Q: The target is large ribosomal subunit protein uL29 from a Deltaproteobacteria bacterium: MKAREFRNMDPEQIKNEIRNLKESLFKLRFQHFTGQLDNPMKLRNTRRDLARAYTVLREKLGQKDISNKKSK

The starting minibinder is: SVEEIVEAVERMSDKRLAEFVPHMIEMFEEVGFEELVKSKKNEKAAEAFQEVKRLAKKQERGEPLSKDEIRFVREELIEMLRIFFKAISQ

The predicted pose of the binder on its target:
């Protein structure tokens, strides 16, 4: 998932996606240990997406005082 | 699915499970399991995870786990799997 996609989400949506990525990462690591992982790139891509999600979440939380996300 | 992982842990031989324990600890650490159980104030799960880590270090030092310790580890790993996957599915 590209960083632009995370930037279109609010912080709660990003947190939900982080939970989904953690689930995937856990399952992929298990498959890797058991020799069932057919594409090791899935594990690397999931870690990268998780890092991107955390980065965007931190940016949004650090920007909240500046942007003032009151309703329009 | 979590049930596939749970069934695999249930069916592992004692030898295979002992080999799996350090990998399982790393998997739980990577996904932030300690932070999750702390935020939920689940002291029982936090204590169980620390005990599983202690037993893994005992094994690493060359002290094999007893049958009772392997049973404890198997049961607690399964419970921790269920706690984690339930928490992230909500």

A: Every structure and binding effect described here is a computational prediction, with nothing measured.

Q: Does H23F/E26D, in the binder's second helix, leave affinity intact?

A: No, predicted affinity actually increases. Phenylalanine lies against target F33 as histidine did, and the shorter aspartate keeps the salt bridge to target R29. With the partners unchanged, the contacts don't reveal which substitution helps. Both enter the working design.

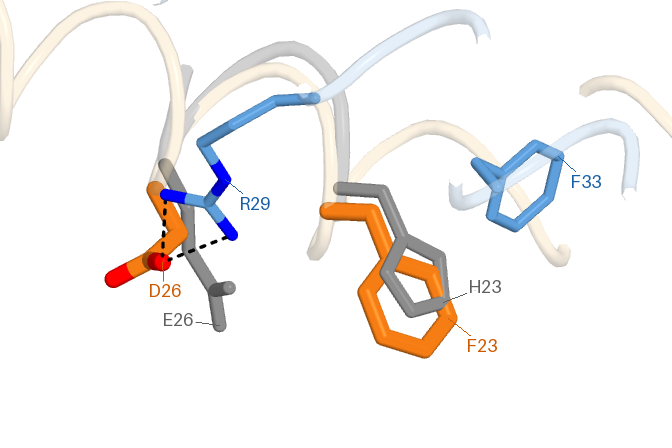
H23F/E26D beside target R29 and F33, with old side chains gray, new ones orange and target residues blue. In every panel, a dashed line is a polar contact in that particular model; the text follows the consensus of the predictions, so the two can differ.

Q: Would F28Y/E30Y, in the same helix, make it bind any differently?

A: Yes, far more weakly in the prediction, with no reliable placement on the target. Binder F28 had rested on target F26, while binder E30 touched target L25 and formed salt bridges with R29 and R47. Removing that charge or adding a hydroxyl to F28 could each be responsible.

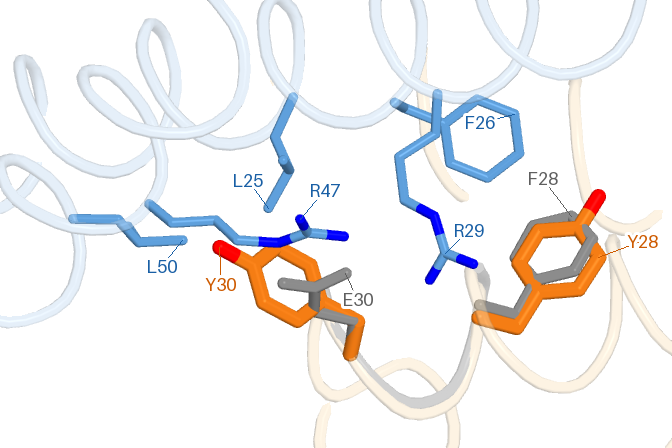
F28Y/E30Y laid onto the earlier pose, near target L25, F26, R29 and R47.

Q: Is F85L, in the fifth helix, a gain-of-affinity substitution?

A: No, it reduces predicted affinity. The phenylalanine lies against target E23, F26 and K27, whereas leucine makes no lasting contact. It is hydrophobic too, but probably lacks the ring's reach.

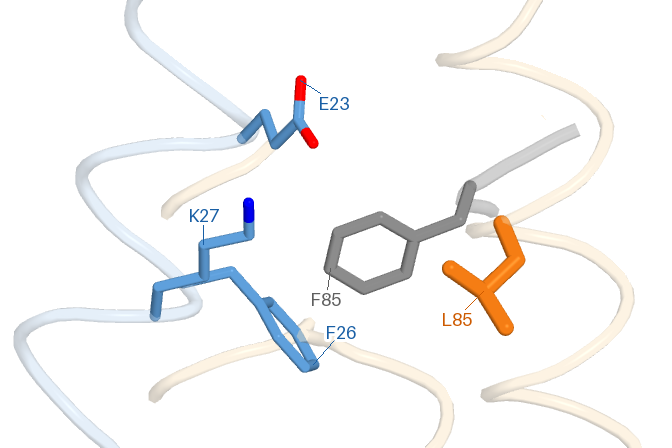
F85L beside target E23, F26 and K27.

Q: Should I expect A8G, in the first helix, to leave binding intact or change it?

A: Change it, for the worse, according to the prediction. Alanine's methyl group sits against target F30, which glycine hardly reaches. Binder M12 picks up target F33, apparently without compensating. Glycine may also loosen the helix.

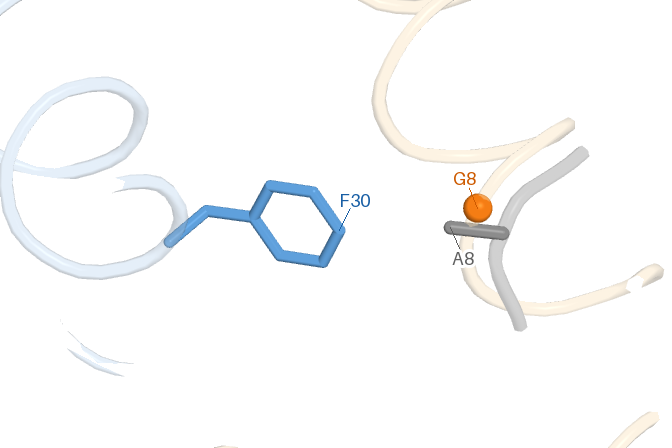
A8G beside target F30.

Q: Does affinity survive D26Y/F84L, in the second and fifth helices?

A: No, predicted affinity drops sharply. Tyrosine only grazes target R29, giving up the salt bridge, and leucine keeps target F26 but loses K22. Binder E30 also loses target L25 and R47, and binder V31 its backbone hydrogen bond to target K22. Either substitution could drive this wider disruption.

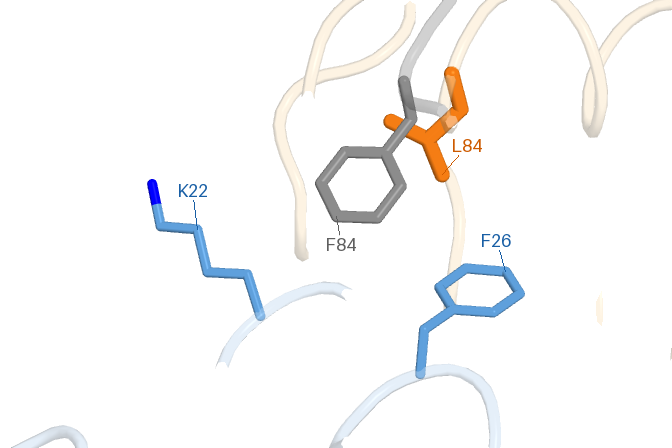
F84L beside target K22 and F26.

Q: Would F84D alone bind any differently from the working design?

A: Yes, it is predicted to bind far more weakly, and no dependable bound arrangement emerges. A short, charged side chain presumably cannot replace the ring that covers target K22 and F26.

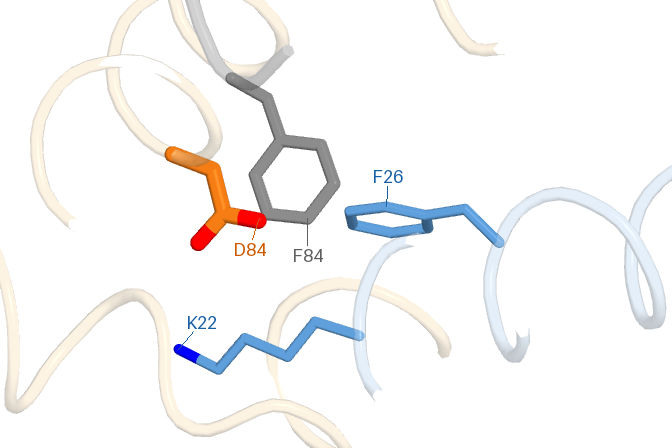
F84D beside target K22 and F26.

Q: Is F84Y a gain in affinity?

A: No, it greatly reduces computed affinity. Tyrosine still meets target F26 but loses K22, and binder F85 loses target K27. The only addition is a hydroxyl, suggesting a closely fitted site with little tolerance for extra size or polarity.

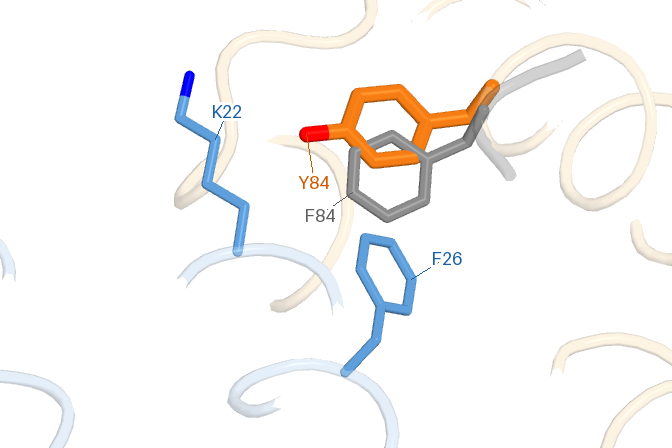
F84Y beside target K22 and F26.

Q: What should I expect from A8M/F20W, in the first and second helices?

A: A predicted change for the worse. Methionine keeps alanine's contact with target F30, and tryptophan adds target T34 to the phenylalanine's F30 and F33. However, binder M24 loses target F26, and binder V31 no longer rests against target K22. The added bulk may shift the binder, though neither substitution can be singled out.

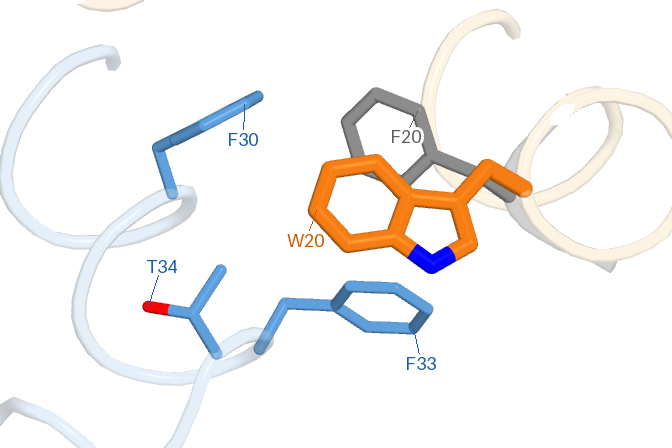
F20W beside target F30, F33 and T34.

Q: Does F23M/F85R, in the second and fifth helices, preserve affinity?

A: No, modelled affinity falls steeply. Methionine still meets target F33, but arginine holds none of F85's contacts with target E23, F26 and K27. Given the F85L result, losing that ring is the likelier cause, although methionine may contribute.

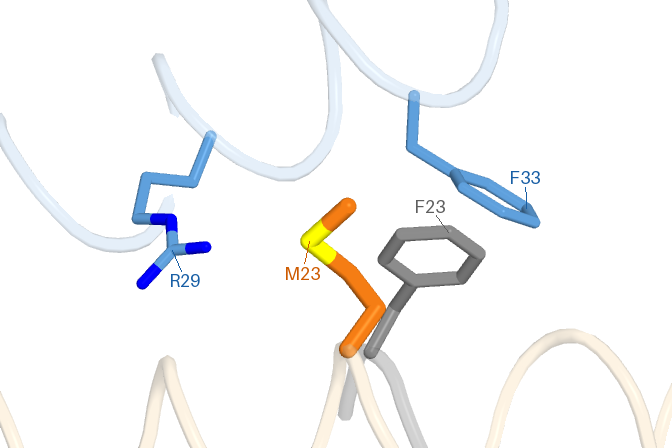
F23M beside target R29 and F33.

Q: Would A8T make any difference to binding?

A: Yes, predicted binding is stronger. Threonine sits against target F30 as alanine did, while binder I5 loses target F26, so the contacts don't explain the gain. A small branched side chain may simply fit the space better. T8 joins the working design.

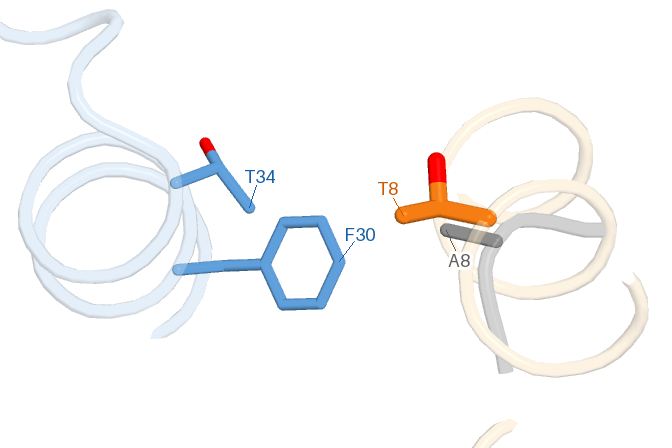
A8T beside target F30 and T34.

Q: Is E30K, in the second helix, a gain-of-affinity substitution?

A: No, it severely reduces predicted affinity. The salt bridges to target R29 and R47 disappear, along with the L25 contact, and lysine puts a positive charge beside R29. Binder V31 and F84 also lose target K22. Lost attraction and new repulsion probably outweigh a hydrogen bond gained between binder R16 and the backbone of target F33.

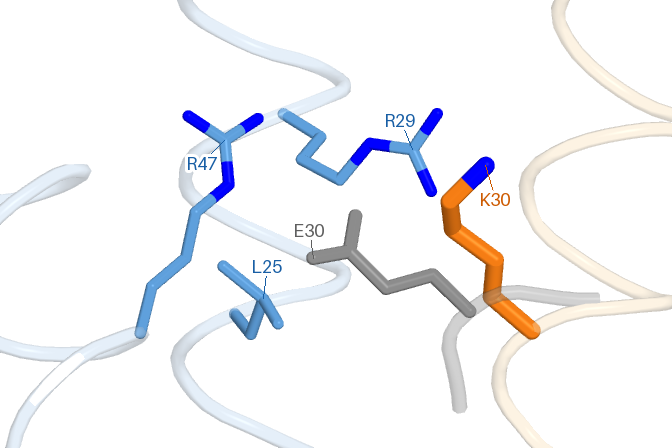
E30K beside target L25, R29 and R47.

Q: Should I expect M24E, also in that helix, to leave binding intact or change it?

A: Expect it to weaken. Methionine lies against target F26, but glutamate finds no stable partner. A carboxylate is probably a poor match for this aromatic surface.

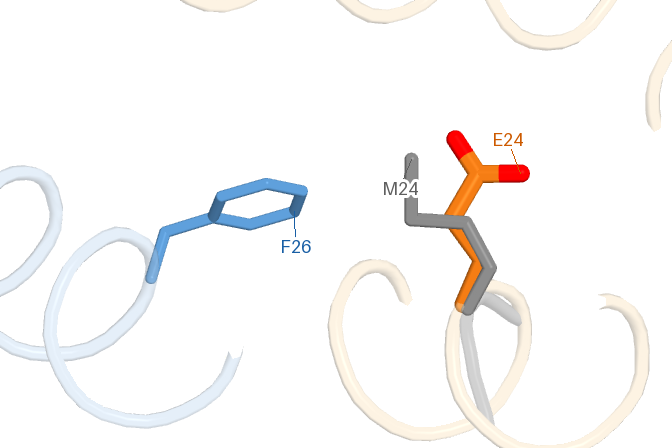
M24E beside target F26.

Q: Does F23K/I88M, in the second and fifth helices, leave affinity intact?

A: No, computed affinity rises. Lysine only brushes target R29 and F33, giving up the ring's packing on F33. Where isoleucine met just target E23, methionine also reaches R19 and K22, and binder F84 gains target E23. That reach is a plausible cause, though the pair isn't separated here. Both are carried forward.

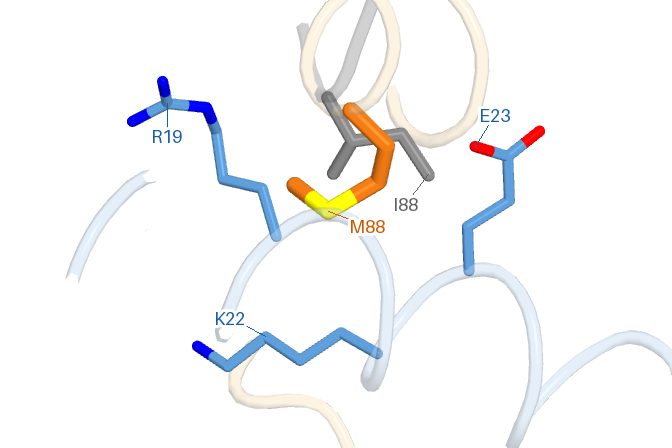
I88M beside target R19, K22 and E23.

Q: Would M27Y/E30S, in the second helix, bind any differently?

A: Yes, far more weakly by prediction, without a trustworthy docked position. Binder M27 had nestled among target F26, R29 and F30, where a rigid tyrosine may not fit. Serine also lacks the charge that paired binder E30 with target R29 and R47, so either could be the cause.

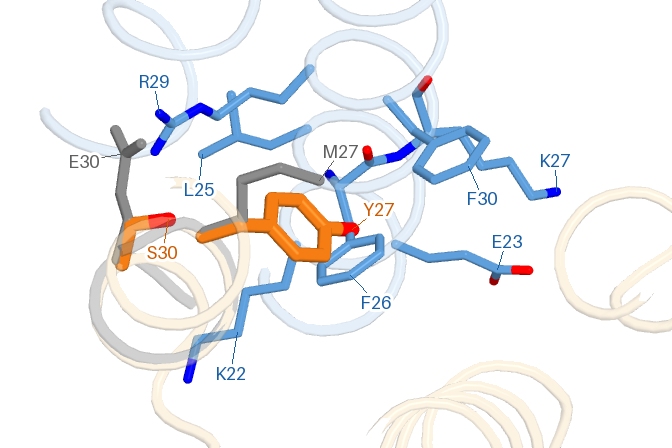
M27Y/E30S laid onto the earlier pose, near target L25, F26, R29 and F30.

Q: Does E30N/F84L bring a gain in affinity?

A: No, predicted affinity is much reduced. Neutral asparagine scarcely meets target R29 and forms no salt bridge, while leucine retains target F26 but loses K22 and E23. Binder V31's hydrogen bond to target K22 goes too. Both positions have looked sensitive before, and their shares cannot be separated.

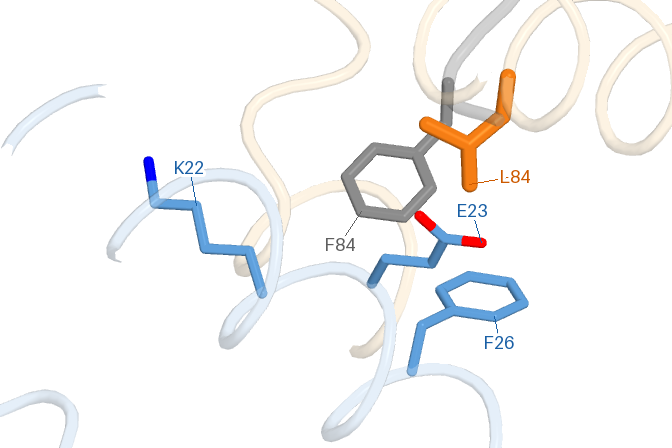
F84L beside target K22, E23 and F26.

Q: Should I expect M88L to change binding?

A: Yes, for the worse in the prediction. Leucine keeps target R19 and E23 but misses K22, while binder F84 loses target E23 and binder M24 loses target F30. Methionine's longer, unbranched chain seems better able to lie along the carbon stems of these charged residues, which supports its role in the earlier gain.

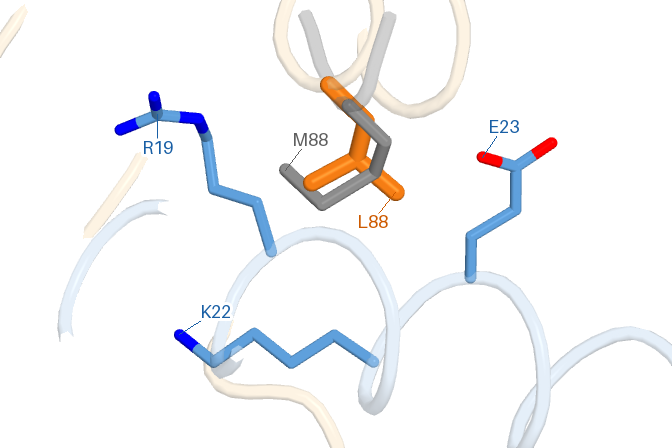
M88L beside target R19, K22 and E23.

Q: Does E29H, in the binder's second helix, leave affinity intact?

A: Yes, predicted affinity is essentially intact. Neither glutamate nor histidine makes a persistent contact with the target, which probably explains the indifference. The working design keeps E29.

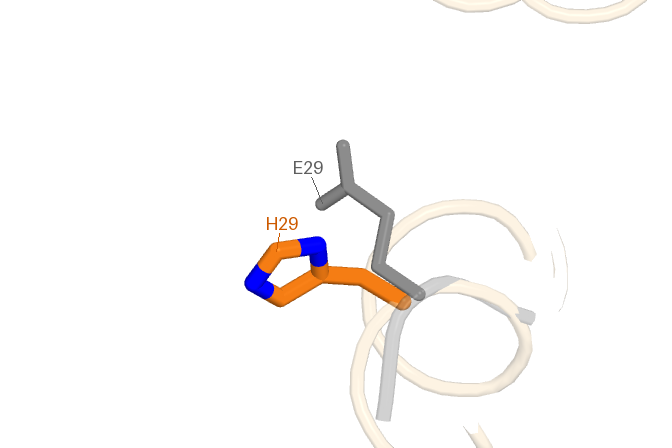
E29H, with no target residue close enough to be drawn.

Q: Which design is best overall?

A: The one carrying A8T/H23K/E26D/I88M, which has a confidently modelled interface and is predicted to bind far better than the start: SVEEIVETVERMSDKRLAEFVPKMIDMFEEVGFEELVKSKKNEKAAEAFQEVKRLAKKQERGEPLSKDEIRFVREELIEMLRIFFKAMSQ

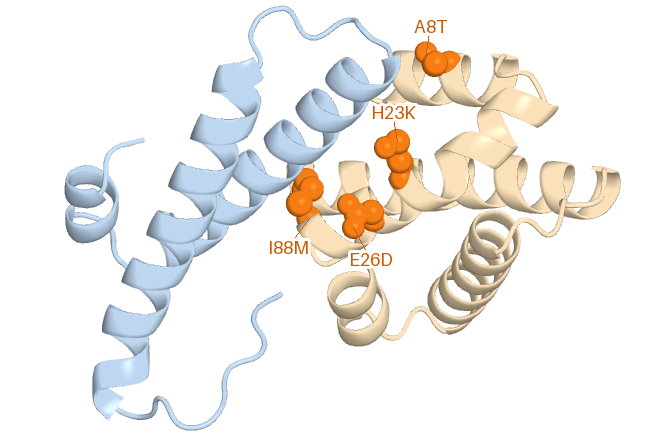
The final complex, with the target pale blue, the binder pale orange and side chains that differ from the start as orange spheres.

Q: What does this target want from a binder?

A: The predictions favor hydrophobic cover for the target's helical F26, F30 and F33, with acidic partners for its nearby arginines. Binder F28, L81, F84 and F85 surround target F26, M27 spans target F26 and F30, and F20 covers target F33. Phenylalanine is preferred at 84 and 85, and methionine over glutamate at 24.

They favor glutamate at binder position 30, pairing with target R29 and R47, and an acid at 26, also facing R29. At the edges, they prefer a small threonine at binder position 8 against target F30, and a flexible methionine at 88 along target R19, K22 and E23. Binder position 23 appears more accommodating, and 29 accepts histidine.

They argue against removing or reversing the charge at binder position 30, putting charges against target F26, shrinking the rings at 84 and 85, adding a hydroxyl at 84, or placing glycine at 8.